# Tuning an antibody against acyl carrier protein

The target was a bacterial acyl carrier protein: MSDIVPKIRQFIFDNFLFDAGEEDLGNDDSFLEQGVIDSTGVLELVEWLEETFDIKVEDEELVPENLDSVNLLARFITGKTS

The starting antibody Fv, numbered sequentially along each chain: VH: EVQLQESGPSLVKPSQTLSLTCSVTGDSLSNEHSSWIRKFPGNKLEYMGYISKSGRTYYHPSLKSRISITRDTSKNQHYLQLSSVTTEDTATYYCANGRFTYWGEGTLVTVSA VL: DIVLTQSPATLSVTPGDSVSLSCRASQSISKHLHWYQQKSHESPRLLIKYATERLSGIPSRFSGSGSGTDFTLSINSVETEDFGMYFCQQGYEVPQTFGGGTKLEIK

Structure prediction before any mutation:
Amino acid sequence: MSDIVPKIRQFIFDNFLFDAGEEDLGNDDSFLEQGVIDSTGVLELVEWLEETFDIKVEDEELVPENLDSVNLLARFITGKTS
Amino acid sequence: EVQLQESGPSLVKPSQTLSLTCSVTGDSLSNEHSSWIRKFPGNKLEYMGYISKSGRTYYHPSLKSRISITRDTSKNQHYLQLSSVTTEDTATYYCANGRFTYWGEGTLVTVSA
Amino acid sequence: DIVLTQSPATLSVTPGDSVSLSCRASQSISKHLHWYQQKSHESPRLLIKYATERLSGIPSRFSGSGSGTDFTLSINSVETEDFGMYFCQQGYEVPQTFGGGTKLEIK
């Protein structure tokens, strides 16, 4: 639970933010508005979420309200695992 | 150099299943996501669906009940099946990578009695 | 689904003319707008990604602008090889969608 945010941040930096520093992404920053992730990247992220947190993400849940920032993701994951 | 080539029947009867193959050379399906797109008469393009480099699929909601995308990584091929076709499914079908930076040549499929 | 509306449907031009093609999104898509060219009997070719980023090998006479809901593809001094269809595509949310296209044809 307490390492959800660090895992999400590591995945984003490893896969979408090459050569970026920790201060280049705030936990409430929009992935879409900052160009960090696109619609294909959302599909990649969801695959990683399902594997890493042993959760199922329904196609109807693929919305920015759930997925568009580190904190939104952490909240979404917590809701799926509790 | 990555090359994609669609193959399959050019004529399909209504109510049958349309089946197409995309053969990929120059890269492995394990390294890149794959998509299917079709172009209707009148030049309308429709994204149909996707299969990730690890095999997870996503389908356009309007097609979800009749579409299947699968792959065989040993043959470096991925496949489209569209069931219960009608004349409205007549289109040129393209395979592409996940972000549409390279496309196959396209194959015209006509659905006609 | 996000609807992309392209205008005009057809542009008839003489080589050497400069033109602008419009794409409007039904909601903000930030900069997640991509432009494709499709010539007769060919597959679509990606020209511009993320509204403004020209791909390697695309002539500098092609440029893109816009953000949010209104986007423009500009061709400065059209050449005979530029004839064909031009499509915009949003990569903001699934399902990805395309505009209806603009046909660029010789006058």
């Amino acid at each position: 639970m307490s390492d959800i945010v660090p895992k999400i941040r590591q995945f984003i930096f490893d896969n979408f933010l090459f050569d970026a520093g920790e201060e280049d992404l705030g936990n409430d920053d929009s992935f879409l508005e900052q160009g960090v992730i696109d619609s294909t990247g959302v599909l990649e992220l969801v695959e990683w979420l399902e594997e890493t947190f042993d959760i199922k993400v329904e196609d109807e849940e693929l919305v920015p309200e759930n997925l568009d920032s580190v904190n939104l993701l952490a909240r979404f994951i917590t809701g799926k695992t509790s | 150099e990555v090359q994609l080539q669609e193959s399959g029947p050019s004529l399909v009867k209504p109510s049958q299943t349309l089946s197409l193959t995309c053969s990929v050379t120059g890269d492995s399906l394990s390294n890149e996501h794959s998509s299917w797109i079709r172009k209707f008469p009148g030049n309308k393009l429709e994204y149909m669906g996707y299969i990730s480099k690890s095999g997870r699929t996503y389908y356009h909601p309007s097609l979800k009940s009749r579409i299947s995308i699968t792959r065989d990584t040993s043959k470096n091929q991925h496949y489209l099946q569209l069931s219960s076709v009608t004349t409205e499914d007549t289109a040129t079908y393209y395979c592409a990578n996940g972000r549409f930076t390279y496309w196959g040549e396209g194959t015209l499929v006509t659905v006609s009695a | 689904d996000i609807v992309l509306t392209q205008s005009p449907a057809t542009l008839s031009v003489t080589p050497g003319d400069s033109v602008s093609l419009s794409c409007r999104a039904s909601q903000s898509i930030s900069k997640h707008l991509h432009w494709y060219q499709q010539k007769s009997h060919e597959s679509p070719r990606l020209l511009i990604k993320y509204a403004t980023e020209r791909l390697s090998g695309i002539p500098s006479r092609f440029s893109g602008s816009g953000s949010g809901t209104d986007f423009t593809l500009s061709i400065n001094s059209v050449e005979t090889e530029d004839f064909g269809m031009y499509f915009c595509q949003q990569g903001y949310e699934v399902p990805q969608t395309f505009g209806g296209g603009t046909k660029l044809e010789i006058k």

All structures and outcomes here are computed predictions, with no experiment to confirm them.

## 1. Light H32L

The binder bearing H to L at light position 32, in CDR-L1, was predicted to stick worse than the starting design. Both side chains lay against target L32 and D38, but only histidine could hydrogen-bond to the target L32 backbone. Several heavy-chain bonds also went, including R99's salt bridge to target D38, and new contacts elsewhere apparently did not compensate.

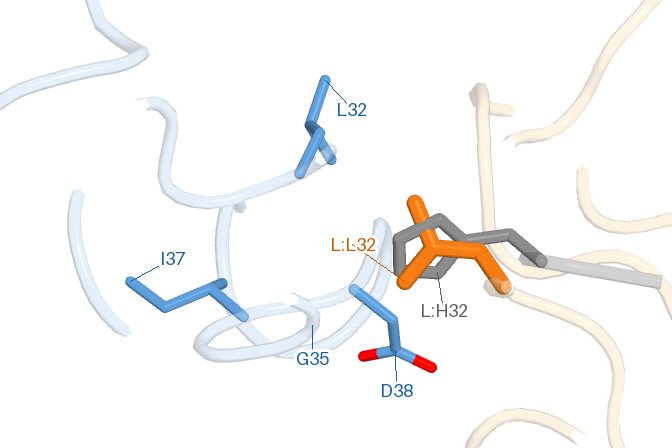
Light H32L, old side chain in gray and new in orange, with target L32, G35, I37 and D38 in blue. In every panel, a dashed line is a polar contact in that particular model; the text counts only contacts that most of the models share.

## 2. Heavy R99T

With R to T at heavy position 99, in CDR-H3, modelled binding got worse. Arginine had formed salt bridges with target D38 and E44 while resting against T40. Threonine, short and neutral, made no lasting contact, which likely explains the drop.

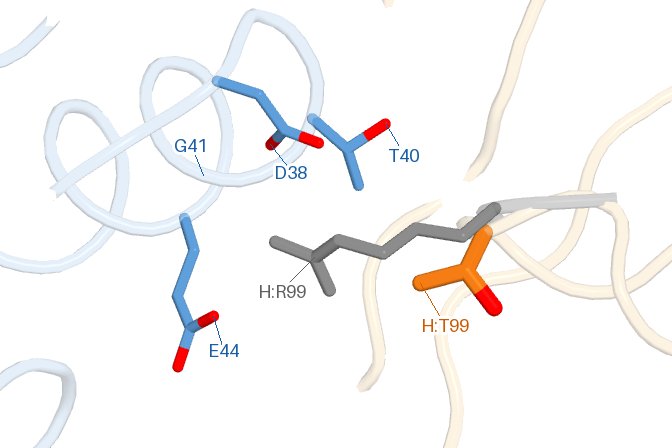
Heavy R99T with target D38, T40, G41 and E44.

## 3. Heavy G55S

In the mutant with G to S at heavy position 55, predicted recognition was poorer. Neither residue engaged the target, yet heavy R99 lost its hold on target D38 and T40. Glycine may allow a CDR-H2 shape that serine disturbs, though the contacts do not establish this.

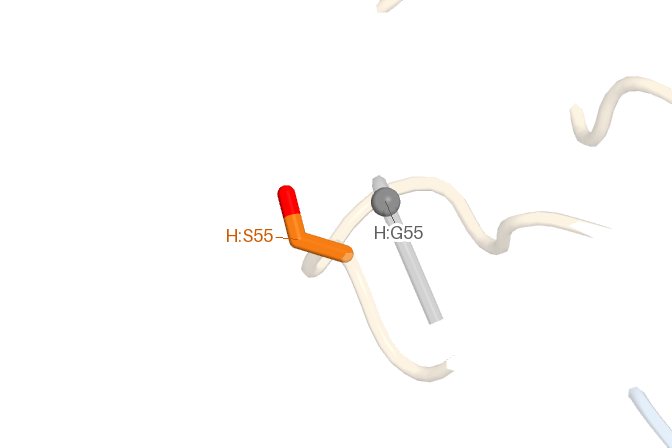
Heavy G55S, with no target residue near enough to draw.

## 4. Heavy S54K

The binder bearing S to K at heavy position 54, in CDR-H2, was predicted to stick better. Serine had hydrogen-bonded to target E47. Lysine instead lay along E47 and reached E51 to form a salt bridge, so its length and positive charge probably suited this acidic helix. This mutant became the working design.

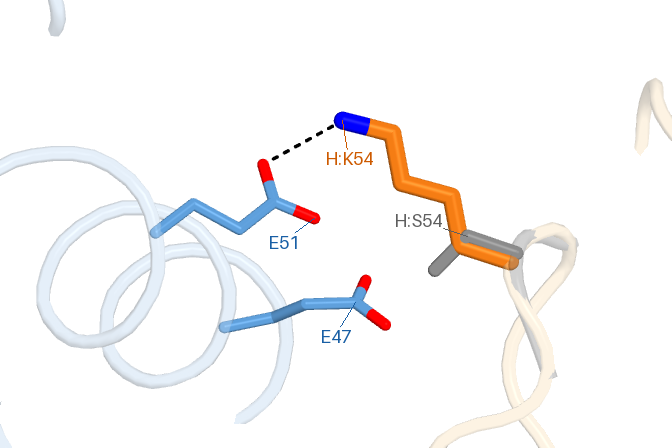
Heavy S54K with target E47 and E51.

## 5. Light S30K

With S to K at light position 30, in CDR-L1, computed binding got far worse. Serine had sat snugly against target E33 and hydrogen-bonded to it, whereas lysine only grazed it. A short polar group in the right place seemed to matter more than an opposite charge.

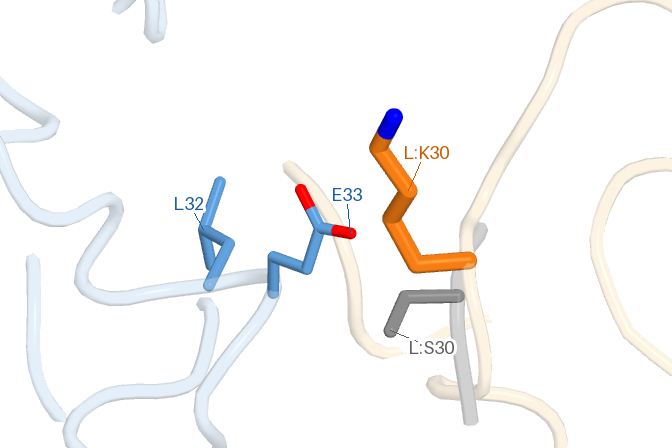
Light S30K with target L32 and E33.

## 6. Light G91A

In the mutant with G to A at light position 91, in CDR-L3, predicted recognition was essentially intact. Both residues hydrogen-bonded to target S39 through their backbone, which the extra methyl group left available. The working design kept glycine.

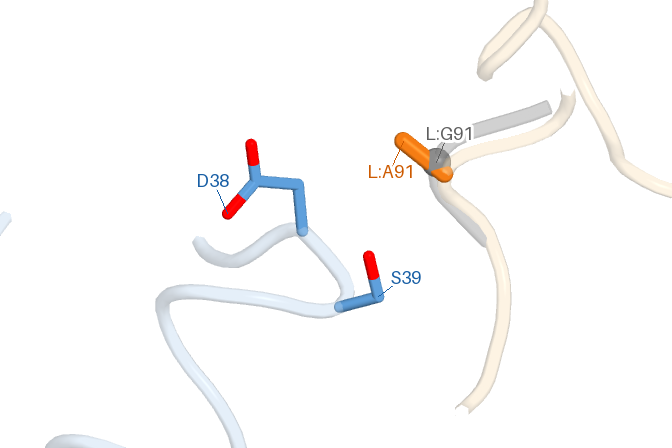
Light G91A with target D38 and S39.

## 7. Light K31Q

The binder bearing K to Q at light position 31, in CDR-L1, was predicted to stick about as well as the working design. Lysine had brushed target Q34 and G35, and glutamine brushed those plus L32 and E33. Such glancing contacts probably contributed little, and lysine stayed.

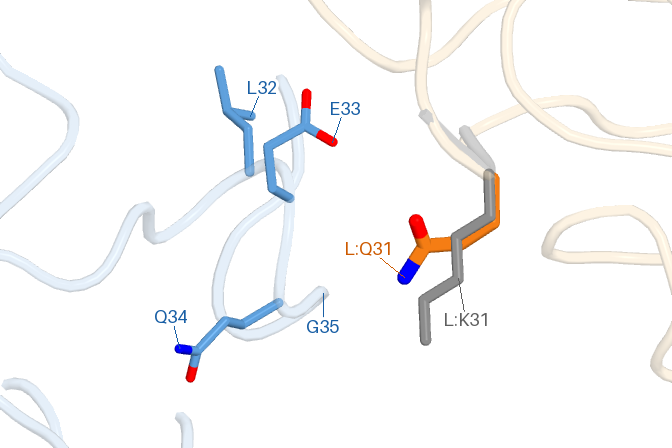
Light K31Q with target L32, E33, Q34 and G35.

## 8. Light S28R

With S to R at light position 28, in CDR-L1, modelled binding stayed about where it was. Serine had only skimmed target E33, while arginine formed a salt bridge with it. The contacts leave the lack of gain unexplained, though water can weaken an exposed charge pair. The swap was not kept.

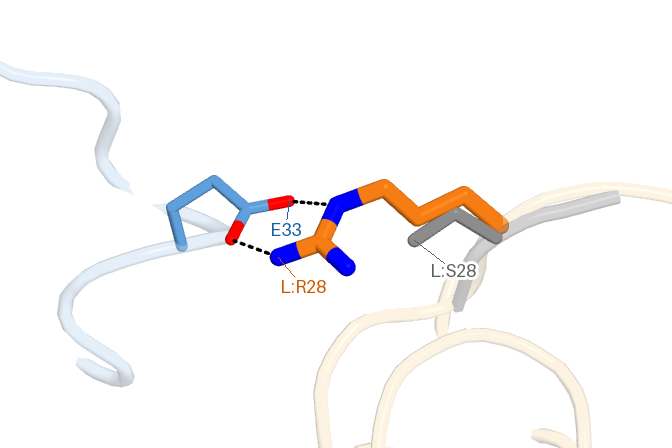
Light S28R with target E33.

## 9. Light H32L with heavy K54

In the mutant with H to L at light position 32, now alongside heavy K54, predicted recognition was far poorer. The hydrogen bond to the target L32 backbone vanished again. Heavy H33 also lost its bond to target E44, and heavy R99 let go of D38 and T40, suggesting that the histidine helped seat both chains.

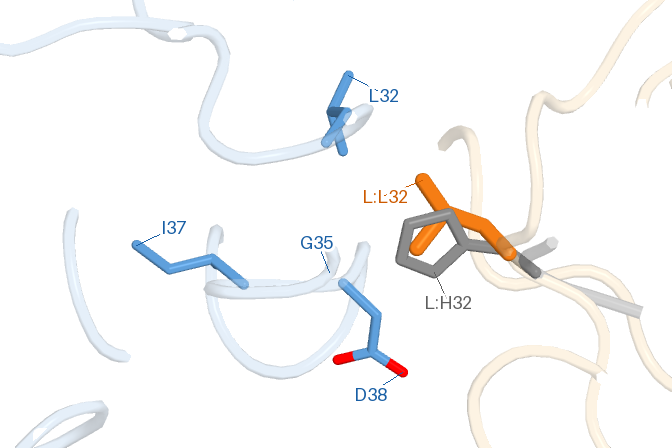
Light H32L with target L32, G35, I37 and D38.

## 10. Light Y92L

The binder bearing Y to L at light position 92, in CDR-L3, was predicted to stick far worse than the working design. Leucine still met target L32, as tyrosine had, but light S30 no longer nestled against target E33. The broad ring may have covered this patch better and supported the neighboring loop.

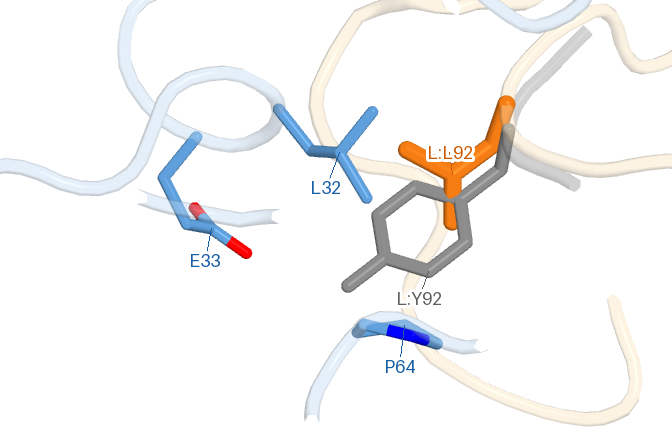
Light Y92L with target L32, E33 and P64.

## 11. Heavy R99F

With R to F at heavy position 99, computed binding got far worse. Phenylalanine preserved the contact with target T40 but lost both salt bridges, to D38 and E44. Even with a new hydrogen bond from light Q96 to target T40, bulk seemed a poor substitute for charge.

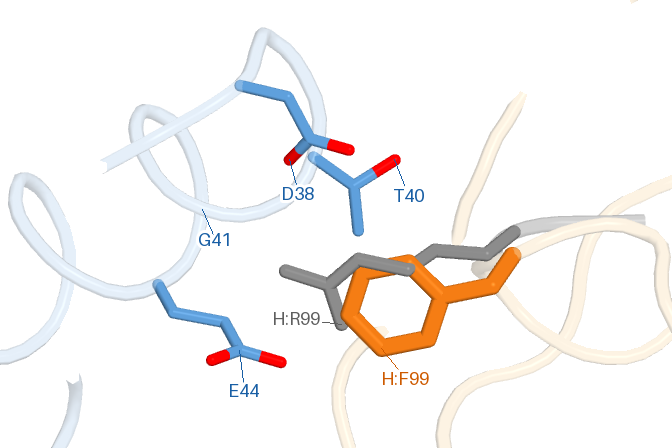
Heavy R99F with target D38, T40, G41 and E44.

## 12. Heavy R99G

In the mutant with R to G at heavy position 99, predicted recognition was far poorer. Glycine retained none of arginine's contacts, despite a few gains elsewhere. Threonine, phenylalanine and glycine differ widely in size, so their shared lack of a positive charge for target D38 and E44 was the likeliest cause.

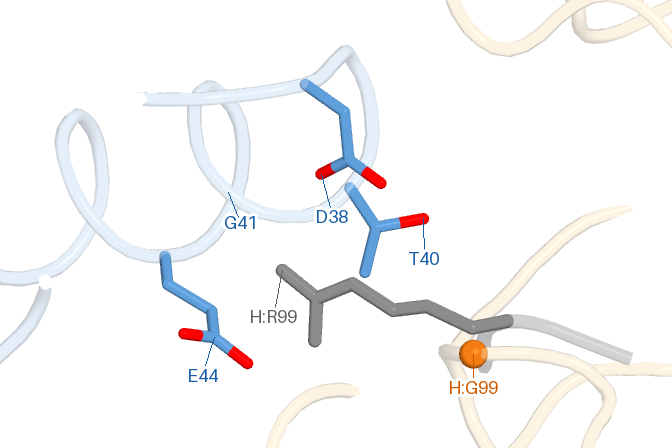
Heavy R99G with target D38, T40, G41 and E44.

## 13. Heavy G98A

The binder bearing G to A at heavy position 98, in CDR-H3, was predicted to stick better than the working design. The contacts do not explain why: glycine's backbone hydrogen bond to target T40 faded to a faint touch, and light Q96 lost its contacts with target S39. Alanine may have stiffened the loop carrying heavy R99. The swap joined heavy K54 in the working design.

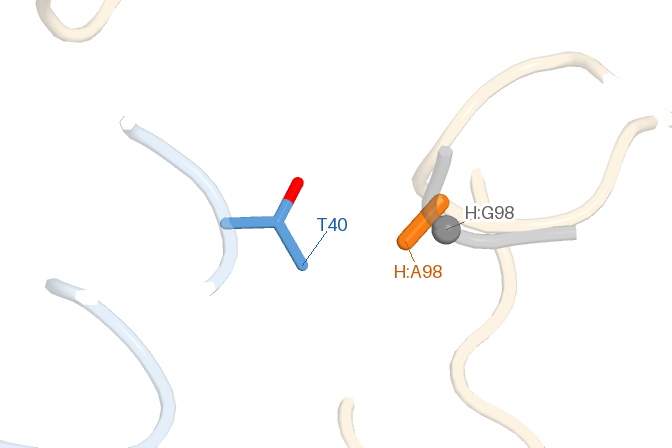
Heavy G98A with target T40.

## 14. Light H32L with heavy K54 and A98

With H to L at light position 32 on this updated design, modelled binding got far worse. Leucine again kept the close fit to target L32 and D38 without the backbone hydrogen bond, and heavy H33 and R99 lost the same contacts as in mutant 9. New hydrogen bonds, including light H34 to target D38, apparently could not make up for this.

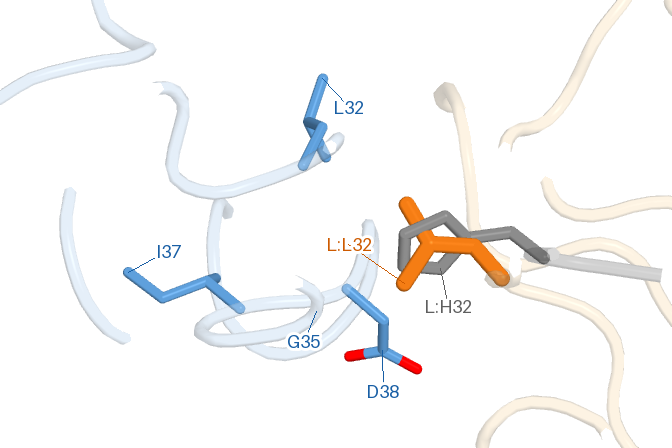
Light H32L with target L32, G35, I37 and D38.

## 15. Light G91A with heavy K54 and A98

In the mutant with G to A at light position 91, predicted recognition was again about the same. The backbone bonds to target S39 held, and light V94 and Q96 settled against S39 with no clear benefit. Glycine stayed.

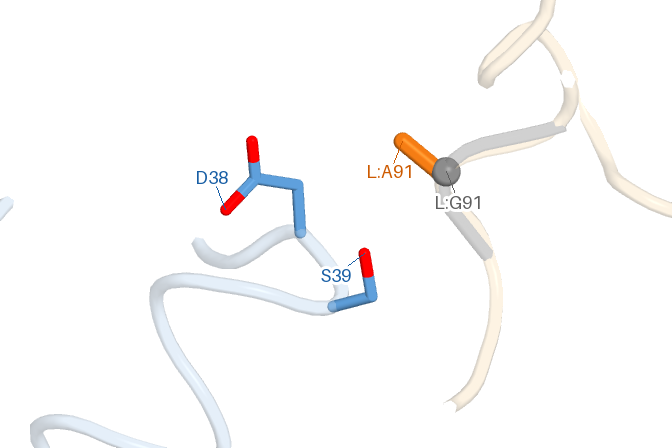
Light G91A with target D38 and S39.

## 16. Light K31Q with heavy K54 and A98

The binder bearing K to Q at light position 31 was predicted to stick about as well as the working design. Lysine had no lasting contact here and glutamine merely grazed target E33, so little was traded. The swap was not kept.

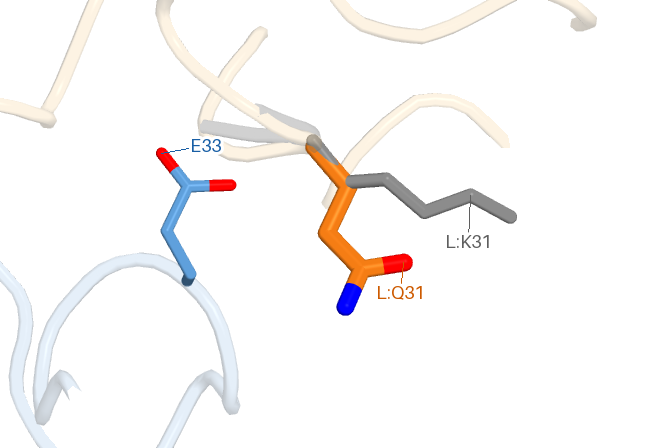
Light K31Q with target E33.

## What this target wants

The best design carried two heavy-chain swaps, S to K at position 54 and G to A at position 98. It was predicted to bind far better than the start, with a confidently modelled interface.

Its sequence was: VH: EVQLQESGPSLVKPSQTLSLTCSVTGDSLSNEHSSWIRKFPGNKLEYMGYISKKGRTYYHPSLKSRISITRDTSKNQHYLQLSSVTTEDTATYYCANARFTYWGEGTLVTVSA VL: DIVLTQSPATLSVTPGDSVSLSCRASQSISKHLHWYQQKSHESPRLLIKYATERLSGIPSRFSGSGSGTDFTLSINSVETEDFGMYFCQQGYEVPQTFGGGTKLEIK

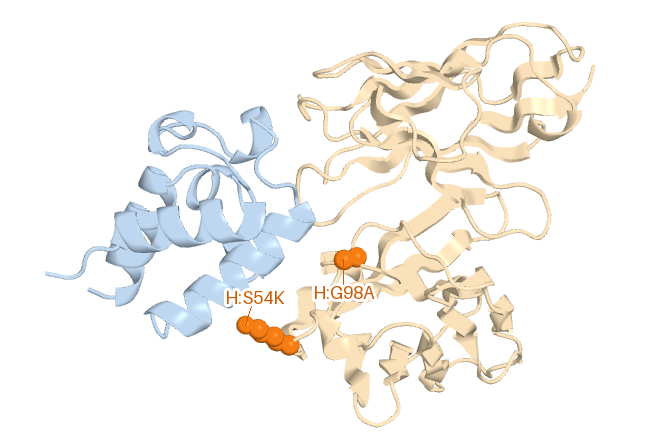
The final complex, target in pale blue and binder in pale orange, with the changed side chains as orange spheres.

The predictions favored long, positive side chains that reach the target's acidic residues: heavy R99 for D38 and E44, and heavy K54 for E51. Heavy R56 and K64, never swapped, likewise paired with target E50 and D59. Heavy Y50, heavy Y58 and light V94, also untested, covered the hydrophobic patch at target L43 and L62.

On the light chain, the models favored precise fit: a small hydrogen-bonding serine at 30 for target E33, and histidine at 32 and tyrosine at 92 around target L32. Light position 91 worked through its backbone and accepted glycine or alanine, while the swaps at light 28 and 31 made little difference. In the heavy loops, alanine was preferred at 98 and glycine at 55.

The predictions argued against removing the charge at heavy 99, putting leucine at light 32 or 92, and adding positive charge indiscriminately. Lysine improved modelled binding at heavy 54, where it reached a new partner, and sharply reduced it at light 30, where it displaced a close hydrogen bond.